The target is a DUF3783 domain-containing protein from Clostridium.

Target sequence: MIGLNRKVLLVYGFNEEEKSILKKLVIENKIPSFKCIDKSMATNSLECILCDVDNSKYYGELPEEKVVLFNSCKDKEVTKAISTIKENISMDVIFAMVTETSVKWSFKELLEHLIEEREWFKNNSK

Starting antibody Fv, numbered sequentially along each chain: VH: EVQLQESGPSLVKPSQTLSLTCSVTGDSIEDDQWNWIRKFPGNKLEYMGYILNPEMIGYNPSLESRISITRDTSKNQYYLQLNSVTTEDTATYFCARTYDYEILDYWGQGTTLTVSS VL: QAVVTQESALTTSPGETVTLTCRSSTGAITDRNLANWVQEKPDHLFTGLIGGTSNRVPGVPARFSGSLIGDKAALTITGAQTEDEAIYFCALRFRYLWVFGGGTKLTVL

Predicted complex (target, then binder):
Amino acid sequence: MIGLNRKVLLVYGFNEEEKSILKKLVIENKIPSFKCIDKSMATNSLECILCDVDNSKYYGELPEEKVVLFNSCKDKEVTKAISTIKENISMDVIFAMVTETSVKWSFKELLEHLIEEREWFKNNSK
Amino acid sequence: EVQLQESGPSLVKPSQTLSLTCSVTGDSIEDDQWNWIRKFPGNKLEYMGYILNPEMIGYNPSLESRISITRDTSKNQYYLQLNSVTTEDTATYFCARTYDYEILDYWGQGTTLTVSS
Amino acid sequence: QAVVTQESALTTSPGETVTLTCRSSTGAITDRNLANWVQEKPDHLFTGLIGGTSNRVPGVPARFSGSLIGDKAALTITGAQTEDEAIYFCALRFRYLWVFGGGTKLTVL
Repeated sequence: MIGLNRKVLLVYGFNEEEKSILKKLVIENKIPSFKCIDKSMATNSLECILCDVDNSKYYGELPEEKVVLFNSCKDKEVTKAISTIKENISMDVIFAMVTETSVKWSFKELLEHLIEEREWFKNNSK
Repeated sequence: EVQLQESGPSLVKPSQTLSLTCSVTGDSIEDDQWNWIRKFPGNKLEYMGYILNPEMIGYNPSLESRISITRDTSKNQYYLQLNSVTTEDTATYFCARTYDYEILDYWGQGTTLTVSS
Repeated sequence: QAVVTQESALTTSPGETVTLTCRSSTGAITDRNLANWVQEKPDHLFTGLIGGTSNRVPGVPARFSGSLIGDKAALTITGAQTEDEAIYFCALRFRYLWVFGGGTKLTVL
């Protein structure tokens, strides 16, 4: 798929003010551009989302979490994007890498997985 | 071919800080995930922690108060620091790579540390 | 803390098919746990065999395969060879952290 090598952030759970700030940070801090994932895209695979293919609409519920997924980003770009978002938008963001395995999952599946991993960590870190 | 090599002291006294180095060839430590694992006498493995980049570092909760993992990309090395060691930290220490954040494929040969007064 | 459980020891013979299993105390193992299988040979020679449940590391013999069987991850050696005598560890991924099982000592007689 052509989009699998696309350098982009996939972002979910940011409100309109936060997205506006993020657009400014892309330009001013030279972090990679982003594509928003909204709830209606939840049943599409990350692969489809990266290729701008919308195969289905989702009408159900999704958790209200802030998520940033890195696709094909370099180490310095990832590091800078994380620090910039934490400093200017929110400290409460799930950051993860898109992989050859997870790119085939739907966003809903990935989001549920990321939350399960966080809850596991919270339950086993006390 | 990716190769990992641990180096550091073989003997450390209780209450001291253990410092180990992993030297990586055949891959850049700016790519993939870089881990520390130890094997105790009695053959039990314990995962210690990882570094992906300066903003994405994580530790085994049991070690979180004592452990630090850092890197130096100019030397293609990453490091383990374990504070306030006791005899229970006697183990063989390994560095290892997680490829594409999913596959734990290449390991170093290990370096044995004894904690003894 | 999650406990990952494996058989402590298994015995097989050359040419036989043997399956090692891996179970998590936190629930059923799925593809999302990214089960890995790692081989330890003497002394301290660790080699990754399988990652992402079923993806064979390049250079690993085709007789090694990974799968899910019910609630468990499984490593199957189809046509075991004497050099397969080793300790096999299962590893499950939780937020980039790995949790190892206790290891299975495979004897090939």

All structures and outcomes here are computed predictions rather than measurements.

## Step 1: Heavy-chain Asn53Lys

Heavy-chain Asn53, in CDR-H2, lightly brushes the target's Asp75, Val78, Thr79 and Met97. What happens when it becomes lysine?

Result: Predicted binding is greatly reduced, and the starting design stays. The antibody can no longer be placed reliably on the target. Possibly the long, charged side chain does not fit this partly nonpolar spot, even with Asp75 nearby.

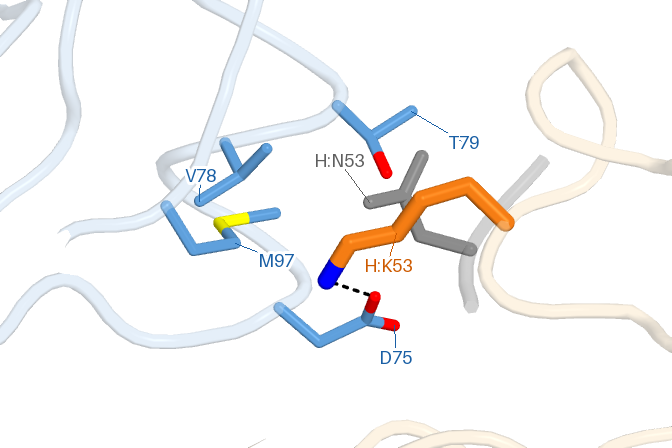
Heavy-chain Asn53Lys, with the old side chain gray, the new one orange, and target Asp75, Val78, Thr79 and Met97 blue. These views use one predicted model apiece and draw its polar contacts as dashes; only those that persist from model to model count as bonds in the text.

## Step 2: Heavy-chain Glu55Leu, light-chain Val99Ile

Heavy-chain Glu55 lies against the target's helical Thr79, Ile82 and Ser83 and forms a salt bridge with Lys86, while light-chain Val99 touches target Trp120. How do leucine and isoleucine fare in their places?

Result: The variant is expected to be a weaker binder and is dropped. Both new residues keep the packing, but leucine cannot pair with Lys86. That loss is a plausible cause, though the edits are not tested separately.

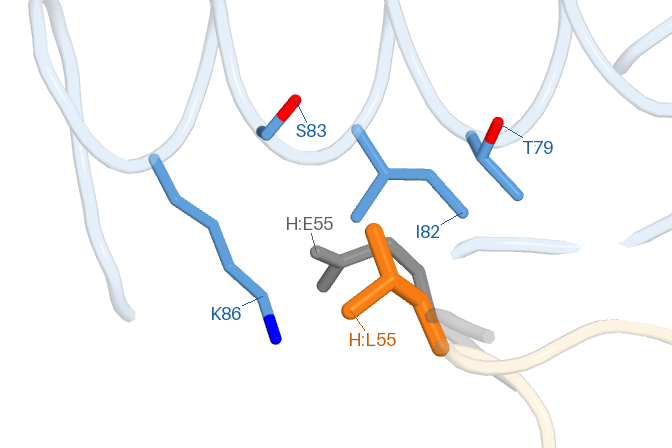
Heavy-chain Glu55Leu beside target Thr79, Ile82, Ser83 and Lys86.

## Step 3: Heavy-chain Pro54Asn, light-chain Arg95Gly

Heavy-chain Pro54 rests on target Thr79. Light-chain Arg95 lies against target Glu117 and Arg118, and its backbone hydrogen-bonds to Glu117. What follows from making them asparagine and glycine?

Result: Predicted binding is essentially unchanged, and neither edit is kept. Asn54 only grazes Thr79, and Gly95 loses the packing but keeps the backbone bond, which needs no side chain. The salt bridge from light-chain Arg93 to Glu117 also disappears, suggesting that these lost contacts contribute little.

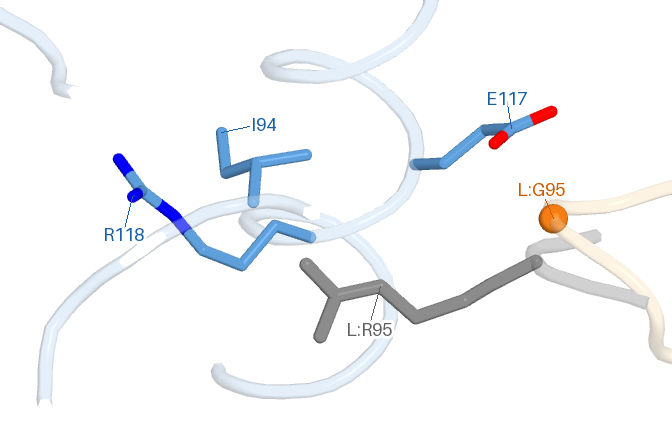
Light-chain Arg95Gly near target Ile94, Glu117 and Arg118.

## Step 4: Light-chain Asp31Glu

Light-chain Asp31, in CDR-L1, makes only glancing contact with target Trp105. Does a longer acidic side chain make a difference?

Result: The calculation shows no real preference, so the starting design remains. Glu31 finds no consistent partner on the target, which fits a position at the rim of the interface.

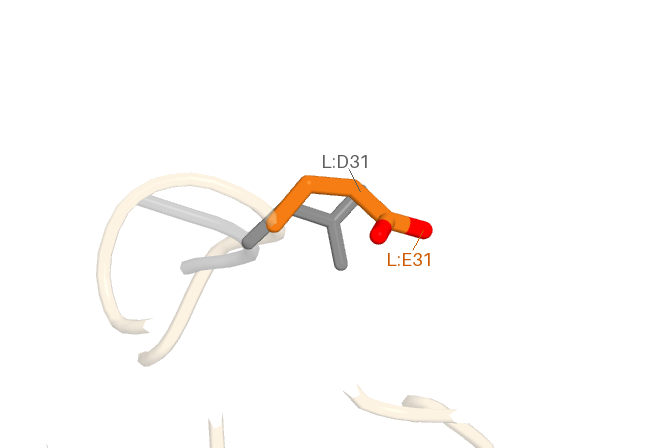
Light-chain Asp31Glu, with no target residue close enough to be drawn.

## Step 5: Light-chain Arg93Gln

Light-chain Arg93, in CDR-L3, forms a salt bridge with target Glu117. What does neutral glutamine do here?

Result: The edit is predicted to strengthen binding and gives the best design so far. Gln93 hardly reaches Glu117, but its neighbours gain contacts. Light-chain Phe94 meets target Phe121, and light-chain Arg95 touches target Leu114 and hydrogen-bonds to the backbone of target Phe95. The smaller residue may let the loop settle better, outweighing both the salt bridge and a lost hydrogen bond from heavy-chain Asp100 to target Glu100.

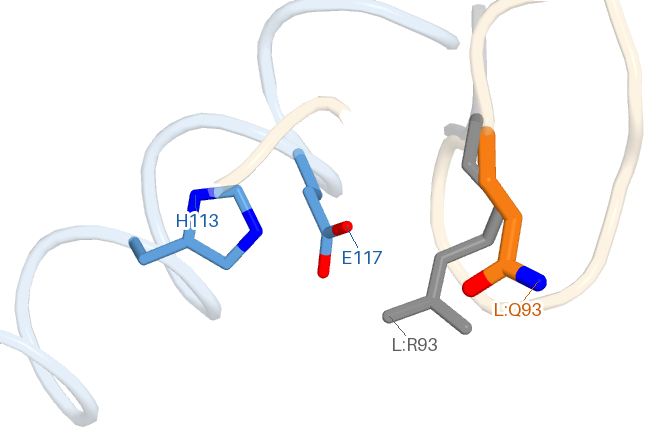
Light-chain Arg93Gln with target His113 and Glu117.

## Step 6: Heavy-chain Tyr101Arg

Heavy-chain Tyr101, in CDR-H3, sits against the target's Met97 and Thr99. How does arginine compare?

Result: The calculation strongly disfavors it, and tyrosine stays. No dependable bound arrangement emerges. A flat aromatic ring probably suits the methionine surface better than a flexible, charged side chain does.

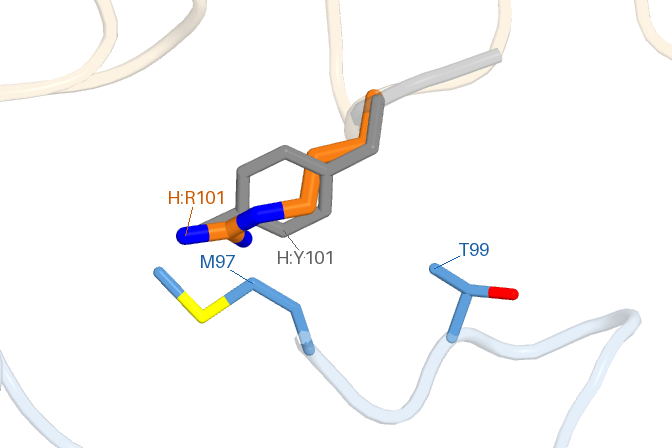
Heavy-chain Tyr101Arg with target Met97 and Thr99.

## Step 7: Light-chain Tyr96Met

Light-chain Tyr96, in CDR-L3, hydrogen-bonds to the backbone of Met97 in a target strand. What if the tyrosine becomes methionine?

Result: This is expected to be a far weaker binder, and it is discarded. The modelled complex is too uncertain to read contacts from. Methionine has neither the hydroxyl nor the rigid ring that positions it, so the edit likely removes an anchor.

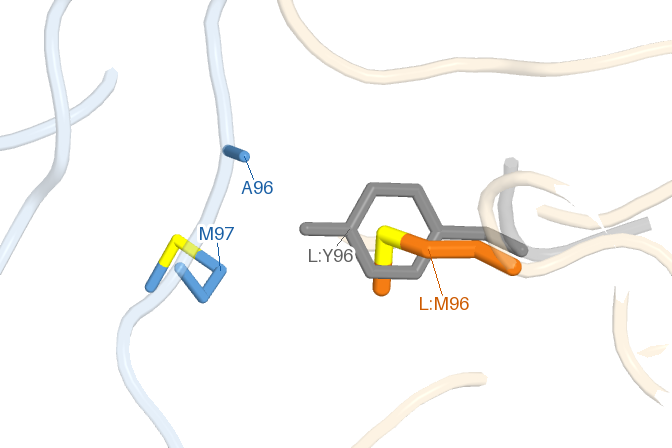
Light-chain Tyr96Met beside target Ala96 and Met97.

## Step 8: Light-chain Phe94Val

Light-chain Phe94 now contacts the target's aromatic Trp120 and Phe121. What is the effect of a smaller, branched valine?

Result: Predicted binding is improved, and the edit joins light-chain Arg93Gln in the best design so far. Val94 keeps Trp120 and trades Phe121 for Glu117. A compact nonpolar group may fit this helix more comfortably, although the contacts alone do not explain the gain.

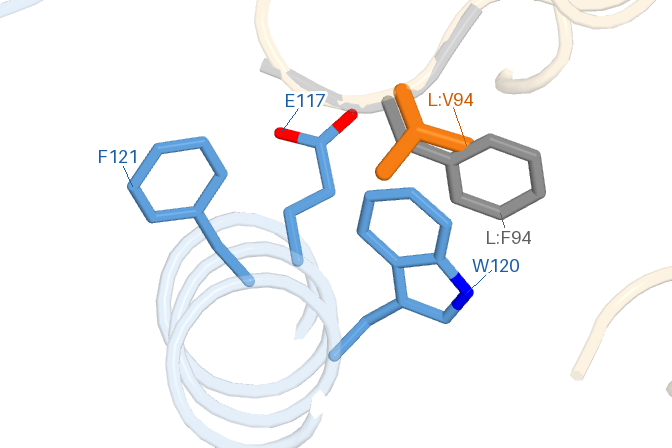
Light-chain Phe94Val with target Glu117, Trp120 and Phe121.

## Step 9: Heavy-chain Glu55Asn, light-chain Arg32Val

Heavy-chain Glu55 pairs with target Lys86 and touches Thr79, Ile82 and Ser83. Light-chain Arg32 reaches across the target's Trp105, Glu109 and His113. How does the design respond to asparagine and valine at these positions?

Result: The pair is predicted to weaken binding sharply and is not kept. No trustworthy placement of the antibody is found. Both edits shorten a side chain and remove a charge that complements the nearby target, so either or both could be responsible.

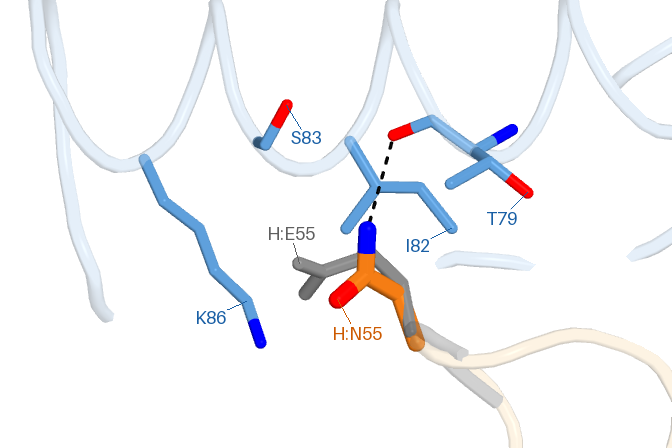
Heavy-chain Glu55Asn near target Thr79, Ile82, Ser83 and Lys86.

## Step 10: Heavy-chain Tyr101Lys

What happens if lysine takes the place of heavy-chain Tyr101 against target Met97 and Thr99?

Result: The edit is expected to hurt, so tyrosine remains. Lys101 still touches both residues, and light-chain Val99 picks up target Trp120. Lysine's hydrocarbon stretch may replace part of the ring's packing, but touching the same partners does not guarantee an equally good fit.

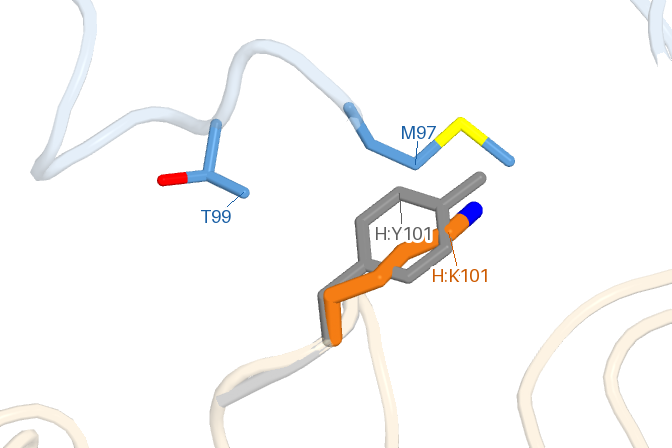
Heavy-chain Tyr101Lys with target Met97 and Thr99.

## Step 11: Heavy-chain Tyr101Thr, light-chain Val94Thr

Heavy-chain Tyr101 covers target Met97 and Thr99, and light-chain Val94 rests on target Glu117 and Trp120. What comes of threonine at both?

Result: Predicted binding is much reduced, and both edits are dropped. Heavy-chain Thr101 loses Met97 and only skims Thr99. Light-chain Thr94 keeps its partners and adds target Phe121, while its neighbour Arg95 loses the bond to target Phe95. The missing ring is a likely contributor, but the light-chain edit may share the blame.

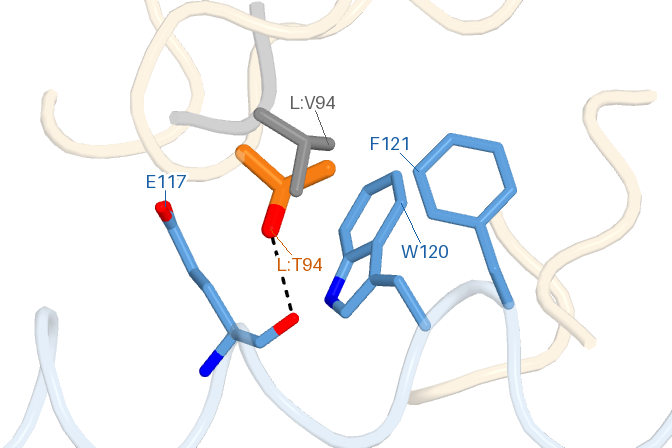
Light-chain Val94Thr with target Glu117, Trp120 and Phe121.

## Step 12: Heavy-chain Tyr101Arg, light-chain Arg95Gln

Light-chain Arg95 hydrogen-bonds to the backbone of target Phe95, and both touches and bonds to target Glu117. How does glutamine there combine with arginine in place of heavy-chain Tyr101, which lies on target Met97 and Thr99?

Result: The combination is heavily disfavored by the calculation and is set aside. Its binding geometry is unresolved. Tyr101Arg had a similar effect alone, so little can be learned about Arg95Gln.

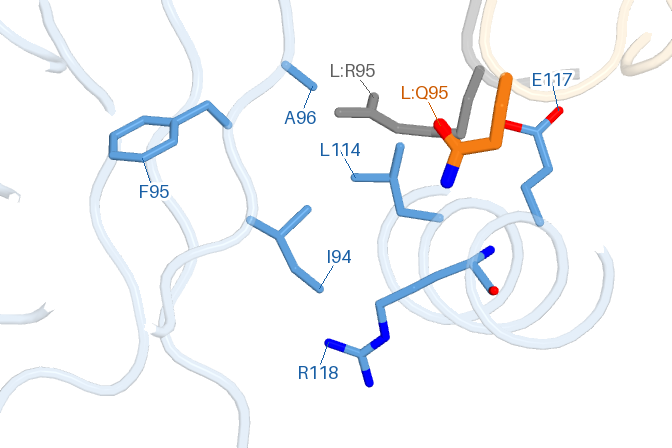
Light-chain Arg95Gln among target residues including Phe95, Leu114, Glu117 and Arg118.

## Step 13: Heavy-chain Pro54His, light-chain Gln93Asn

Heavy-chain Pro54 contacts target Thr79, and light-chain Gln93 just reaches target Glu117. What do histidine and asparagine bring?

Result: A weaker binder is expected, and the best design so far stands. Both positions keep much the same contacts, and heavy-chain Asn53 now also leans on Thr79. These contacts do not explain the decline or show which edit causes it.

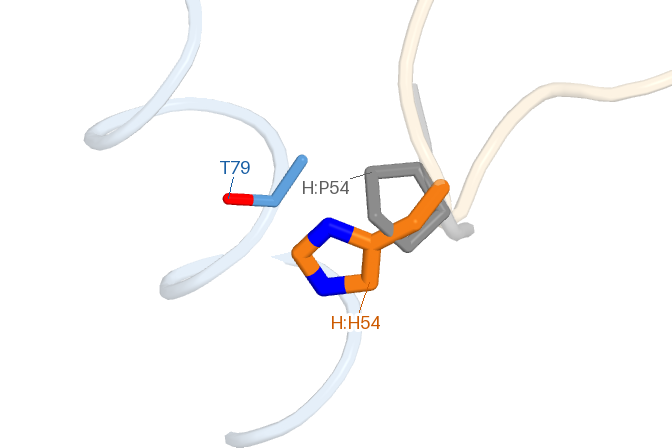
Heavy-chain Pro54His beside target Thr79.

## Step 14: Heavy-chain Leu52Ile and Glu102Asp

Heavy-chain Leu52 grazes target Asp75. Heavy-chain Glu102 lies against target Thr99 and hydrogen-bonds to it and to target Thr101. What happens with isoleucine and the shorter aspartate?

Result: Together the edits are expected to help, and both enter the best design so far. Ile52 remains marginal to the interface, and Asp102 keeps only a hydrogen bond to Thr101. Nearby, heavy-chain Asp100 now touches Thr99 and regains its bond to the backbone of target Glu100. The shorter acid may let CDR-H3 sit better on this target loop, though neither edit can be credited alone.

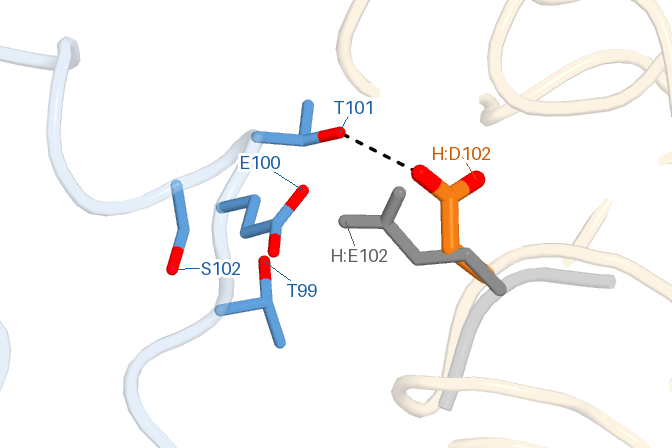
Heavy-chain Glu102Asp with target Thr99, Glu100, Thr101 and Ser102.

## Step 15: Light-chain Asn55His

Light-chain Asn55, in CDR-L2, has faint contact with target Thr101. How does histidine fare?

Result: Predicted binding is about the same, and the edit is not adopted. His55 is just as peripheral, which probably explains the indifference.

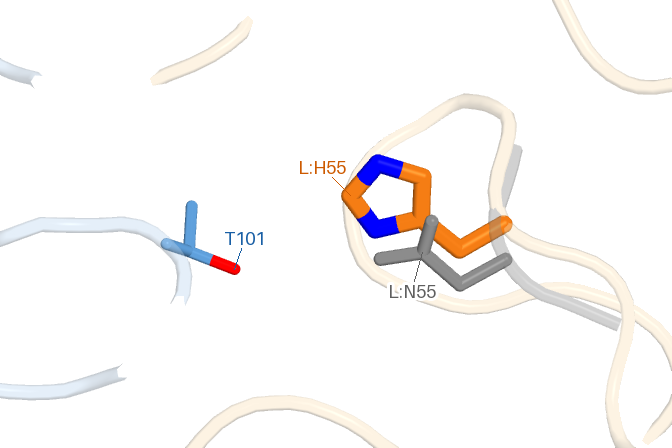
Light-chain Asn55His near target Thr101.

## The resulting design

The overall best design comes from step 14 and carries heavy-chain Leu52Ile and Glu102Asp with light-chain Arg93Gln and Phe94Val. It is expected to be a much stronger binder than the starting design, and its interface is modelled with confidence.

Final sequence: VH: EVQLQESGPSLVKPSQTLSLTCSVTGDSIEDDQWNWIRKFPGNKLEYMGYIINPEMIGYNPSLESRISITRDTSKNQYYLQLNSVTTEDTATYFCARTYDYDILDYWGQGTTLTVSS VL: QAVVTQESALTTSPGETVTLTCRSSTGAITDRNLANWVQEKPDHLFTGLIGGTSNRVPGVPARFSGSLIGDKAALTITGAQTEDEAIYFCALQVRYLWVFGGGTKLTVL

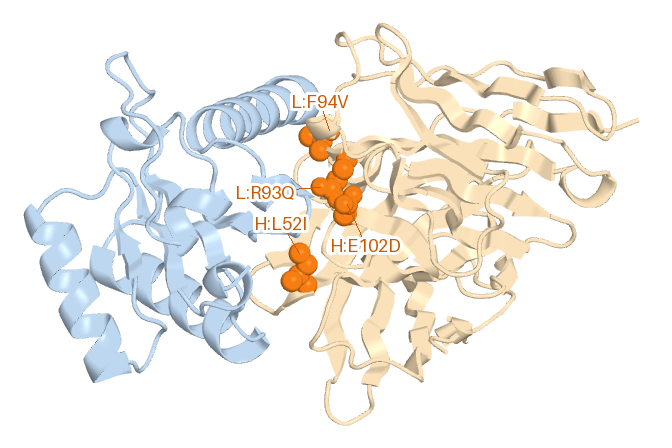
The whole final complex, with the target pale blue, the binder pale orange and the changed side chains as orange spheres.

## What does this target want from a binder?

The predictions most clearly favor tyrosines around target Met97: light-chain Tyr96 to hydrogen-bond to its backbone, and heavy-chain Tyr101 to cover it and Thr99. On the adjoining target loop, they favor heavy-chain Asp102 bonding to Thr101, though it is tested only together with heavy-chain Ile52.

Along the target helix bearing Glu117, Trp120 and Phe121, they favor neutral glutamine at light-chain 93 and compact, nonpolar valine at light-chain 94 over the larger starting residues. They also appear to favor long, charged side chains at heavy-chain Glu55 and light-chain Arg32, which in the final model form salt bridges with target Lys86 and Glu109. That evidence comes only from paired edits.

The calculation argues against lysine at heavy-chain 53, a positive side chain at heavy-chain 101 and methionine at light-chain 96. The edits tried at the rim, at light-chain 31 and 55, make little predicted difference.